The binder covered a stretch of β-sheet on the protein ApaG, along with the loops at its edges. Much of this surface consists of small or aliphatic residues, with exposed backbone and a few charged side chains around them. All structures and binding outcomes described here were computed, not measured.

ApaG sequence: MINSPRVCIQVQSVYIEAQSSPDDERYVFAYTVTIRNLGRAPVQLLGRYWLITNGHGRETEVQGEGVVGVQPRIAPGEEYQYTSGAVIETPLGTMQGHYEMIDENGDAFTIDIPVFRLAVPTLIH

Starting minibinder, 76 residues: DITIAQYMELIKLAIIWMGQYERYGDEESKRIARRLLPILRRLRETVERDGSLTEEEKEEVEKAFREAFEVVLRNI

The predicted pose of the binder on its target:
Amino acid sequence: MINSPRVCIQVQSVYIEAQSSPDDERYVFAYTVTIRNLGRAPVQLLGRYWLITNGHGRETEVQGEGVVGVQPRIAPGEEYQYTSGAVIETPLGTMQGHYEMIDENGDAFTIDIPVFRLAVPTLIH
Amino acid sequence: DITIAQYMELIKLAIIWMGQYERYGDEESKRIARRLLPILRRLRETVERDGSLTEEEKEEVEKAFREAFEVVLRNI
């Protein structure tokens, strides 16, 4: 982890074939993020930034407050997990970004979200 | 063709999403979630009980998933 060792980010993604249409260049994915507070004090997530890159190299940026409508406060030793989705135009792409957080004193810090793939399963060997 | 296992995965995912927004969404998202959750739960029970869906029920799954996903896309 490049960011604070007190917060760990894990992401898993899955391709949703039944809602995708390769002929329309529409590839639907769900992703589940797990945010673990490994520190001794609470933290709060305030915002998110995503960089989504498709297989043609086209980048889309997303920035907003909270996740799934909430700014979760995560107690020491606890985790927060949520599932969201994305659509890209190619069968392979990536997502990466960061969360904007505050510590127990109200001081801001960021936690990098490690790059992960959005991939149709038949492209993985 | 979409298999029954794939329909069940769509139903389960939509339930997860709608459960999140029922609790934490804005007013519109909560309204959508509250409408869709009973429908999705009934469809899940049908698959669990019957191992299948009628063509009408398959259309219900697809429509409910699309409505749920529109809420999700506002919050990537």
């Amino acid at each position: 982890m490049i960011n604070s060792p007190r917060v760990c980010i894990q992401v898993q993604s899955v391709y949703i074939e039944a809602q995708s249409s390769p002929d329309d260049e529409r590839y639907v994915f769900a992703y589940t993020v797990t945010i673990r507070n490994l520190g001794r004090a609470p933290v709060q997530l305030l915002g998110r930034y995503w960089l989504i890159t498709n297989g043609h190299g086209r980048e889309t940026e997303v920035q907003g407050e909270g996740v799934v409508g909430v700014q979760p406060r995560i107690a020491p030793g606890e985790e927060y997990q949520y599932t969201s989705g994305a659509v890209i135009e190619t069968p392979l792409g990536t997502m990466q970004g960061h969360y904007e957080m505050i510590d127990e004193n109200g001081d801001a810090f960021t936690i990098d979200i490690p790059v992960f793939r959005l991939a149709v399963p038949t492209l993985i060997h | 063709d979409i298999t029954i296992a794939q329909y069940m995965e769509l139903i389960k995912l939509a339930i997860i999403w709608m459960g999140q927004y029922e609790r934490y969404g804005d007013e519109e998202s909560k309204r959508i979630a509250r409408r869709l959750l009973p429908i999705l739960r009934r469809l899940r029970e049908t698959v669990e009980r019957d191992g299948s869906l009628t063509e009408e029920e398959k259309e219900e799954v697809e429509k409910a998933f699309r409505e749920a996903f529109e809420v999700v896309l506002r919050n990537i």

The binder's helix 1 ran from the target's E17–Q19 loop, across A30 and T83, to its V68–V70 loop. Helix 3 lay over target V28 and S84–V87, and the tail reached target R48 and V62. Each candidate was compared with the incumbent, meaning the best design up to that point. Substitutions always refer to binder positions.

The first candidate was Y24N, replacing a helix 1 tyrosine that rested against target G69 and V70. Predicted affinity increased greatly, and the substitution was kept. Asparagine touched the same residues, while the hydrogen bond from binder W17 moved from the backbone of target T83 to that of S84. A compact amide may fit against this loop more easily than an aromatic ring.

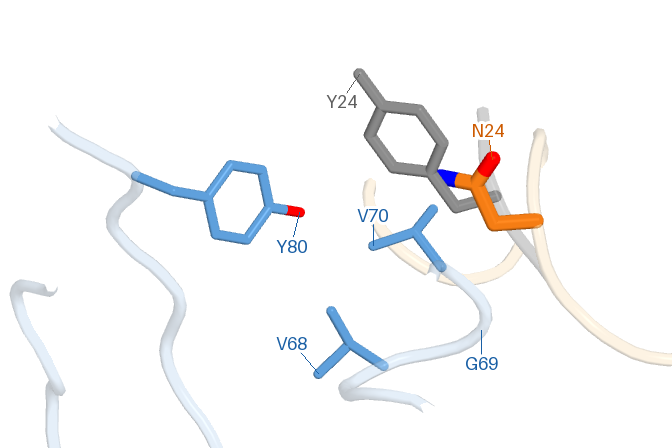
Y24N, with the old side chain in gray, the new one in orange, and target V68, G69, V70 and Y80 in blue. The close-ups each come from a single predicted structure, whose polar contacts are dashed; the discussion ignores those that don't recur across predictions.

One helical turn back, Y21K replaced a tyrosine that leaned on target V68. The calculation strongly disfavored it, and the binder could no longer be placed reliably. The ring probably gave the valine a nonpolar cover that a flexible, charged lysine could not.

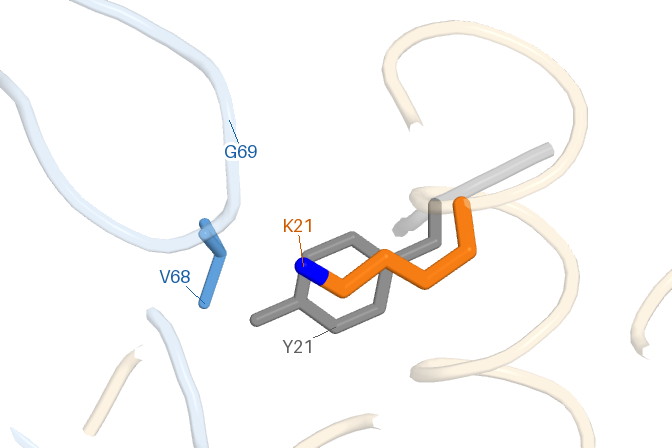
Y21K beside target V68 and G69.

E9Q/K12E changed two helix 1 residues, neither in steady contact with ApaG. The pair was predicted to strengthen binding and joined the incumbent. Binder Q9 now grazed target V14, Y15 and I16, while E12 stayed out of contact. Removing a charge from the interface rim may have helped, but such light contacts explain little, and neither substitution was tested alone.

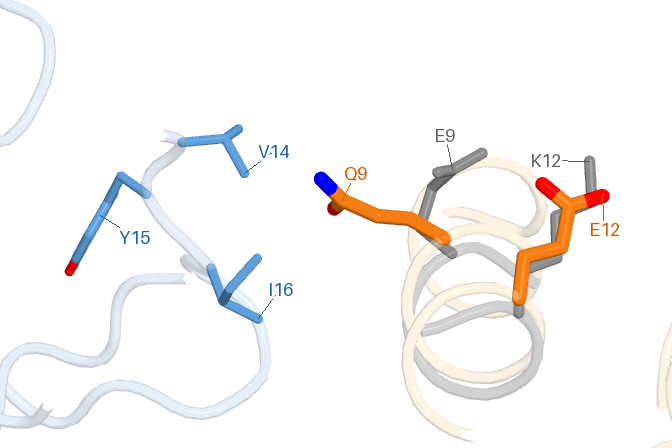
E9Q/K12E with target V14, Y15 and I16.

Next came Q20Y/N75S. Binder Q20, in helix 1, lay against target V68 and hydrogen-bonded to the T83 backbone, while binder N75, in helix 3, made a backbone hydrogen bond to target R48. This candidate was predicted to be very damaging and yielded no dependable binding geometry. Tyrosine may have been too bulky to reproduce the glutamine's bond, though the serine could share the blame.

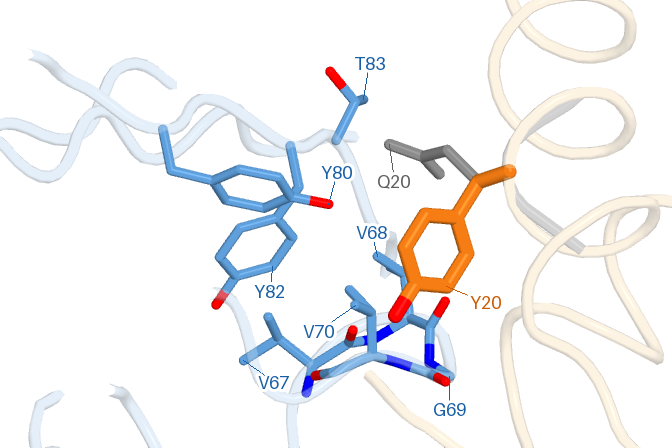
Q20Y laid onto the earlier design's pose, near target V68, Y82 and T83.

Q6Y, early in helix 1, replaced a glutamine hydrogen-bonded to target E17. Predicted affinity decreased sharply. The tyrosine contacted target E17 and A18 and bonded to their backbone, but binder I2 lost target A18, and binder L10 lost both A18 and Q19. The ring seems to have made its own contacts at its neighbors' expense.

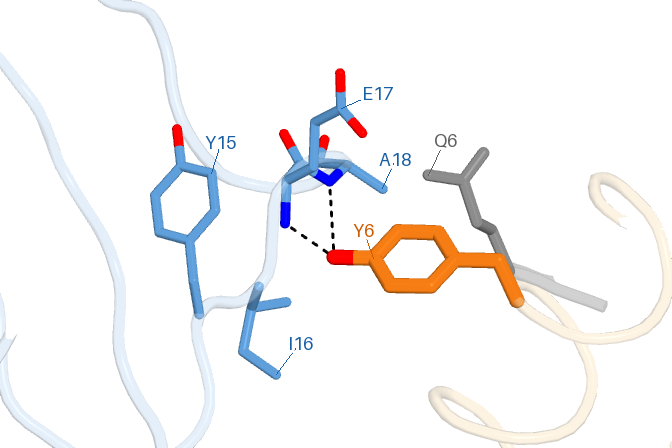
Q6Y alongside target Y15, I16, E17 and A18.

In helix 3, F69L exchanged a phenylalanine that spanned target V28, G85, A86 and V87. The calculation favored it, so it was carried forward with Y24N and E9Q/K12E. Of those target partners, leucine retained only V28, so the contacts do not explain the gain. Possibly a smaller hydrophobic residue let the helix sit more comfortably on the sheet.

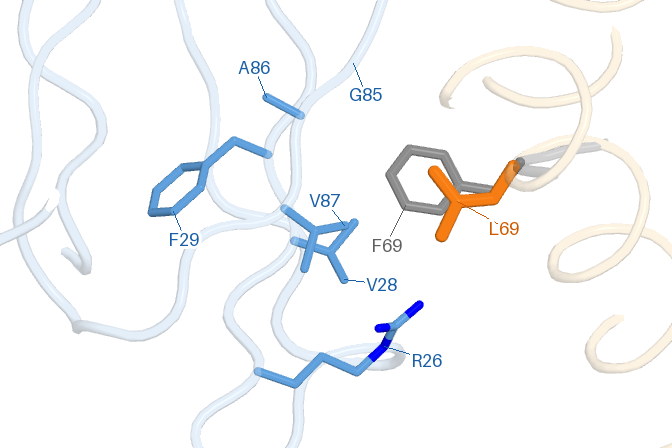
F69L with target V28, G85, A86 and V87.

Q20V/I76E altered both the glutamine bridging target V68 and T83 and the terminal isoleucine, which touched target V62 and bonded through its backbone to R48. It was predicted to diminish binding severely. Binder E76 gained a salt bridge with target R48 and hydrogen bonds to Y31 and S84, but gave up V62. Binder V20 only brushed the target loop and lacked the T83 bond, and binder Q6 and L10 lost their hold on target E17–Q19. The new polar bonds apparently could not repay these losses, although the two substitutions cannot be judged separately.

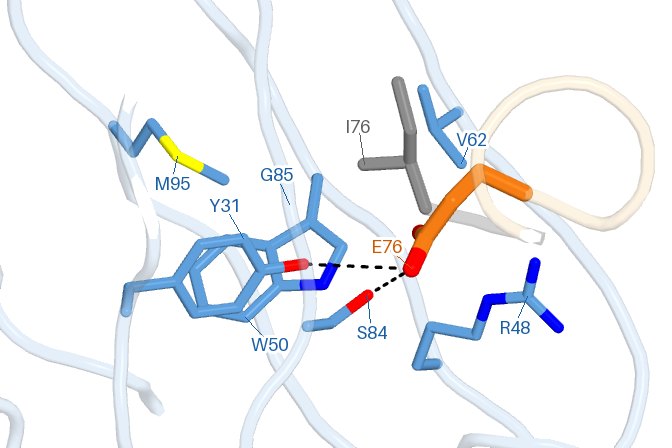
I76E among target Y31, R48, V62 and S84.

E62D shortened a helix 3 glutamate that only just reached target Q19. Predicted affinity was essentially unchanged, and the incumbent stayed. Aspartate did hydrogen-bond to Q19, but a bond at the rim competes with water and may be worth little.

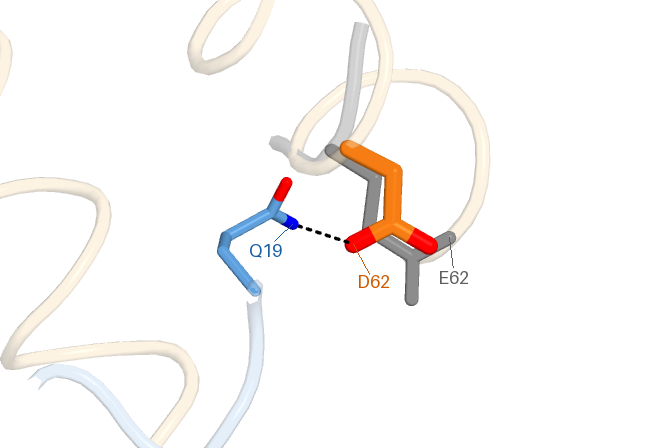
E62D next to target Q19.

Q20I/Y21H changed two helix 1 residues that both contacted target V68, with the glutamine also bonding to the T83 backbone. The pair was heavily disfavored by the calculation. Isoleucine still met V68 but could not make the bond, histidine found no steady partner, and binder N75 lost its bond to target R48. Losing either the amide or the tyrosine's packing could account for the result.

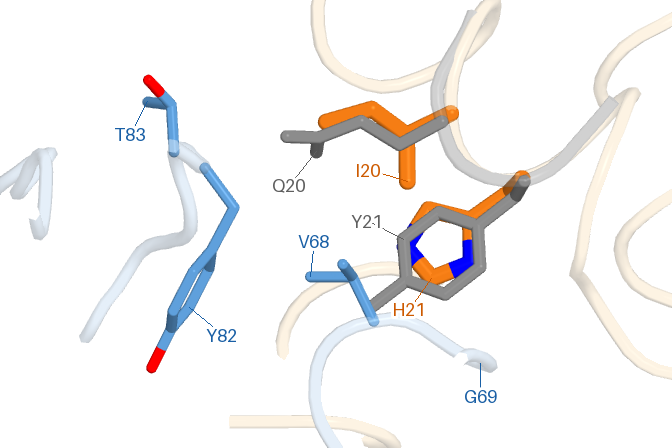
Q20I/Y21H with target V68, G69, Y82 and T83.

V72E put a glutamate where a helix 3 valine sat over target S84 and G85. Binding was predicted to weaken greatly. The glutamate hydrogen-bonded to S84, but binder Q6 and L10 lost their contacts with target E17–Q19. A long, charged side chain is costly to bury against so flat a patch, and accommodating it may have disturbed the far end of the interface.

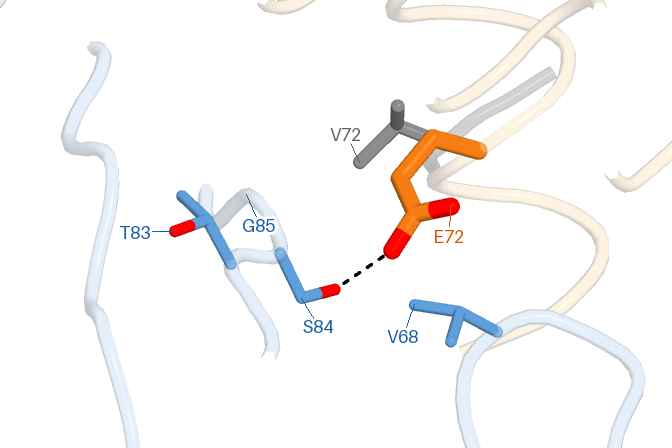
V72E near target T83, S84 and G85.

N75H replaced the asparagine whose backbone bonded to target R48. It was predicted to be tolerated, with no clear gain, and was not adopted. Histidine preserved the bond, as one might expect of a main-chain interaction.

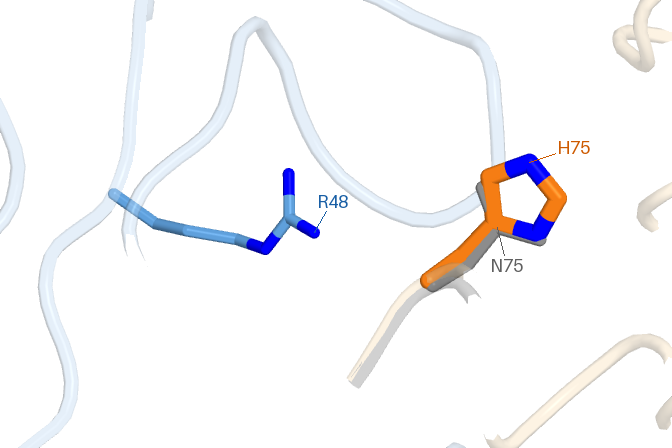
N75H beside target R48.

In the middle of helix 1, L13D replaced a leucine nestled against target I16 and A30. A large decrease in predicted affinity followed. Aspartate made no lasting contact and the binder shifted, with its W17 taking over target I16 and A30 while its I2, Q6 and L10 lost contacts along the E17–Q19 loop. This nonpolar patch likely offered a carboxylate nothing in return for shedding its water.

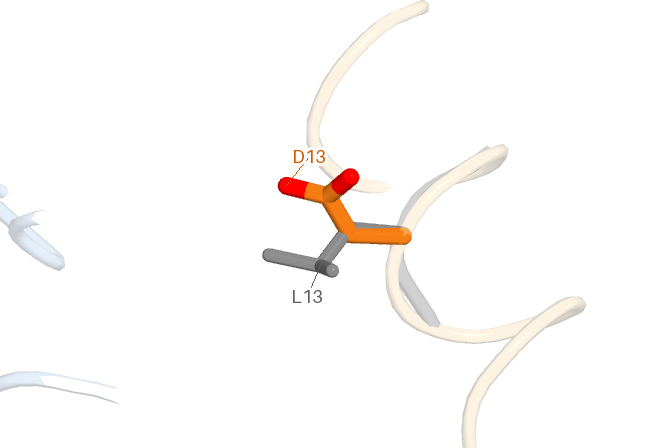
L13D, with the old binder laid onto the new pose and no target residue close enough to be drawn.

I16T changed the binder's own I16, a helix 1 residue that skimmed target T83. The calculation was indifferent, so isoleucine remained. Threonine made the same glancing contact, suggesting that little depended on this side chain.

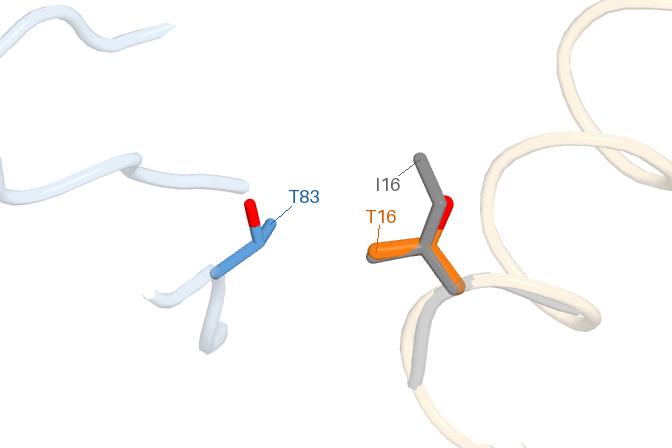
I16T next to target T83.

N24Q lengthened the asparagine lying against target G69 and V70. Predicted binding held about level, and the incumbent kept asparagine. Glutamine reached the same residues, which suggests that the earlier gain came from trading the ring for an amide, whatever its exact length.

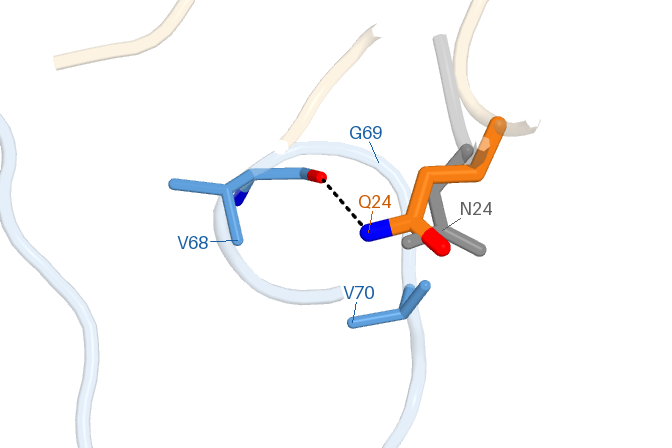
N24Q with target V68, G69 and V70.

At the C-terminus, I76L swapped the isoleucine that touched target V62 and made a backbone bond to R48. The substitution was predicted to be neutral and was left out. Leucine maintained both interactions, so the branching of the side chain appeared unimportant.

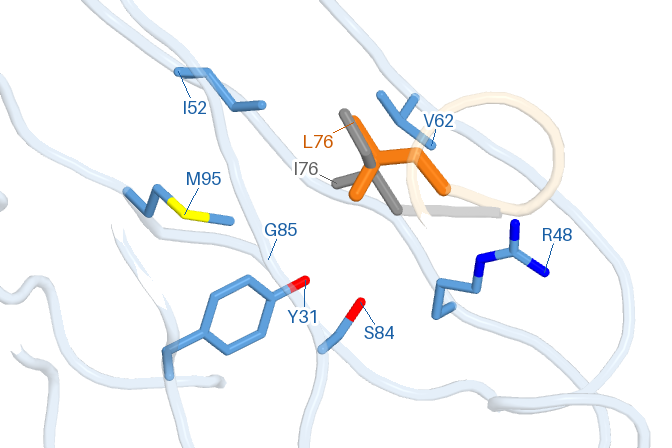
I76L among target Y31, R48, I52 and V62.

Q20K changed only the glutamine that contacted target V68 and the T83 backbone. It was predicted to be highly damaging, and no trustworthy pose emerged. Lysine probably could not mimic the neutral amide and would bring a charge close to the valine. This fit the poor predictions for the paired substitutions at position 20, and here no second change shared responsibility.

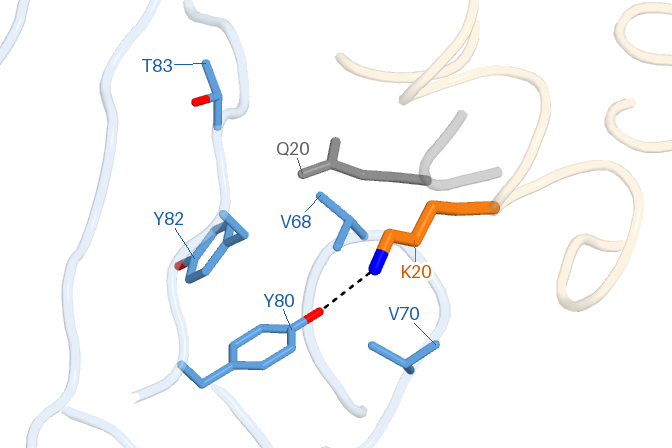
Q20K laid near target V68, V70, Y80, Y82 and T83.

The best design overall carried E9Q/K12E/Y24N/F69L. Its interface was modelled with confidence, and its predicted binding was far better than that of the starting design.

Final sequence: DITIAQYMQLIELAIIWMGQYERNGDEESKRIARRLLPILRRLRETVERDGSLTEEEKEEVEKAFREALEVVLRNI

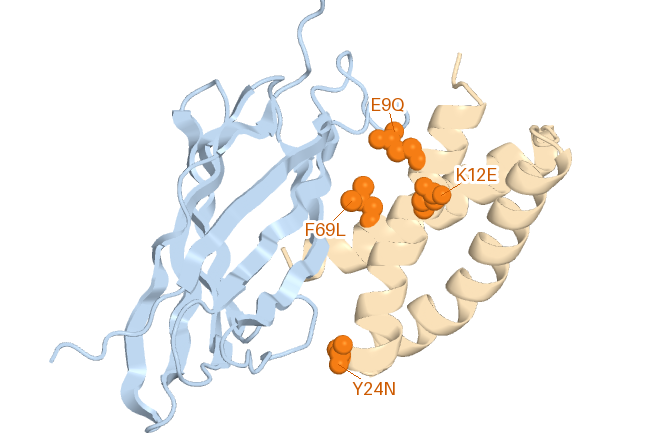
The final complex, with ApaG in pale blue, the binder in pale orange, and the side chains of E9Q/K12E/Y24N/F69L as orange spheres.

For this face of ApaG, the predictions favored modestly sized hydrophobic residues over the sheet: binder L13 on target I16 and A30, binder L69 on V28, and binder V72 on S84 and G85. Binder L10, W17, F65 and L73 also lined the interface but were never varied. Around the target's V68–V70 loop, the preferred binder residues were glutamine at 20, bonding to the target T83 backbone, tyrosine at 21, and either asparagine or glutamine at 24. At the opposite loop, glutamine at 6 was preferred to tyrosine. Isoleucine and leucine served equally at 76, Q9 and E12 were favored as a pair, and positions 16, 62 and 75 accepted the single substitutions tried.

The predictions argued against aspartate at binder position 13, lysine at 20 or 21, glutamate at 72, tyrosine at 6 or 24, and phenylalanine at 69. They also gave no net reward for new hydrogen bonds or a salt bridge when these came with a loss of existing packing.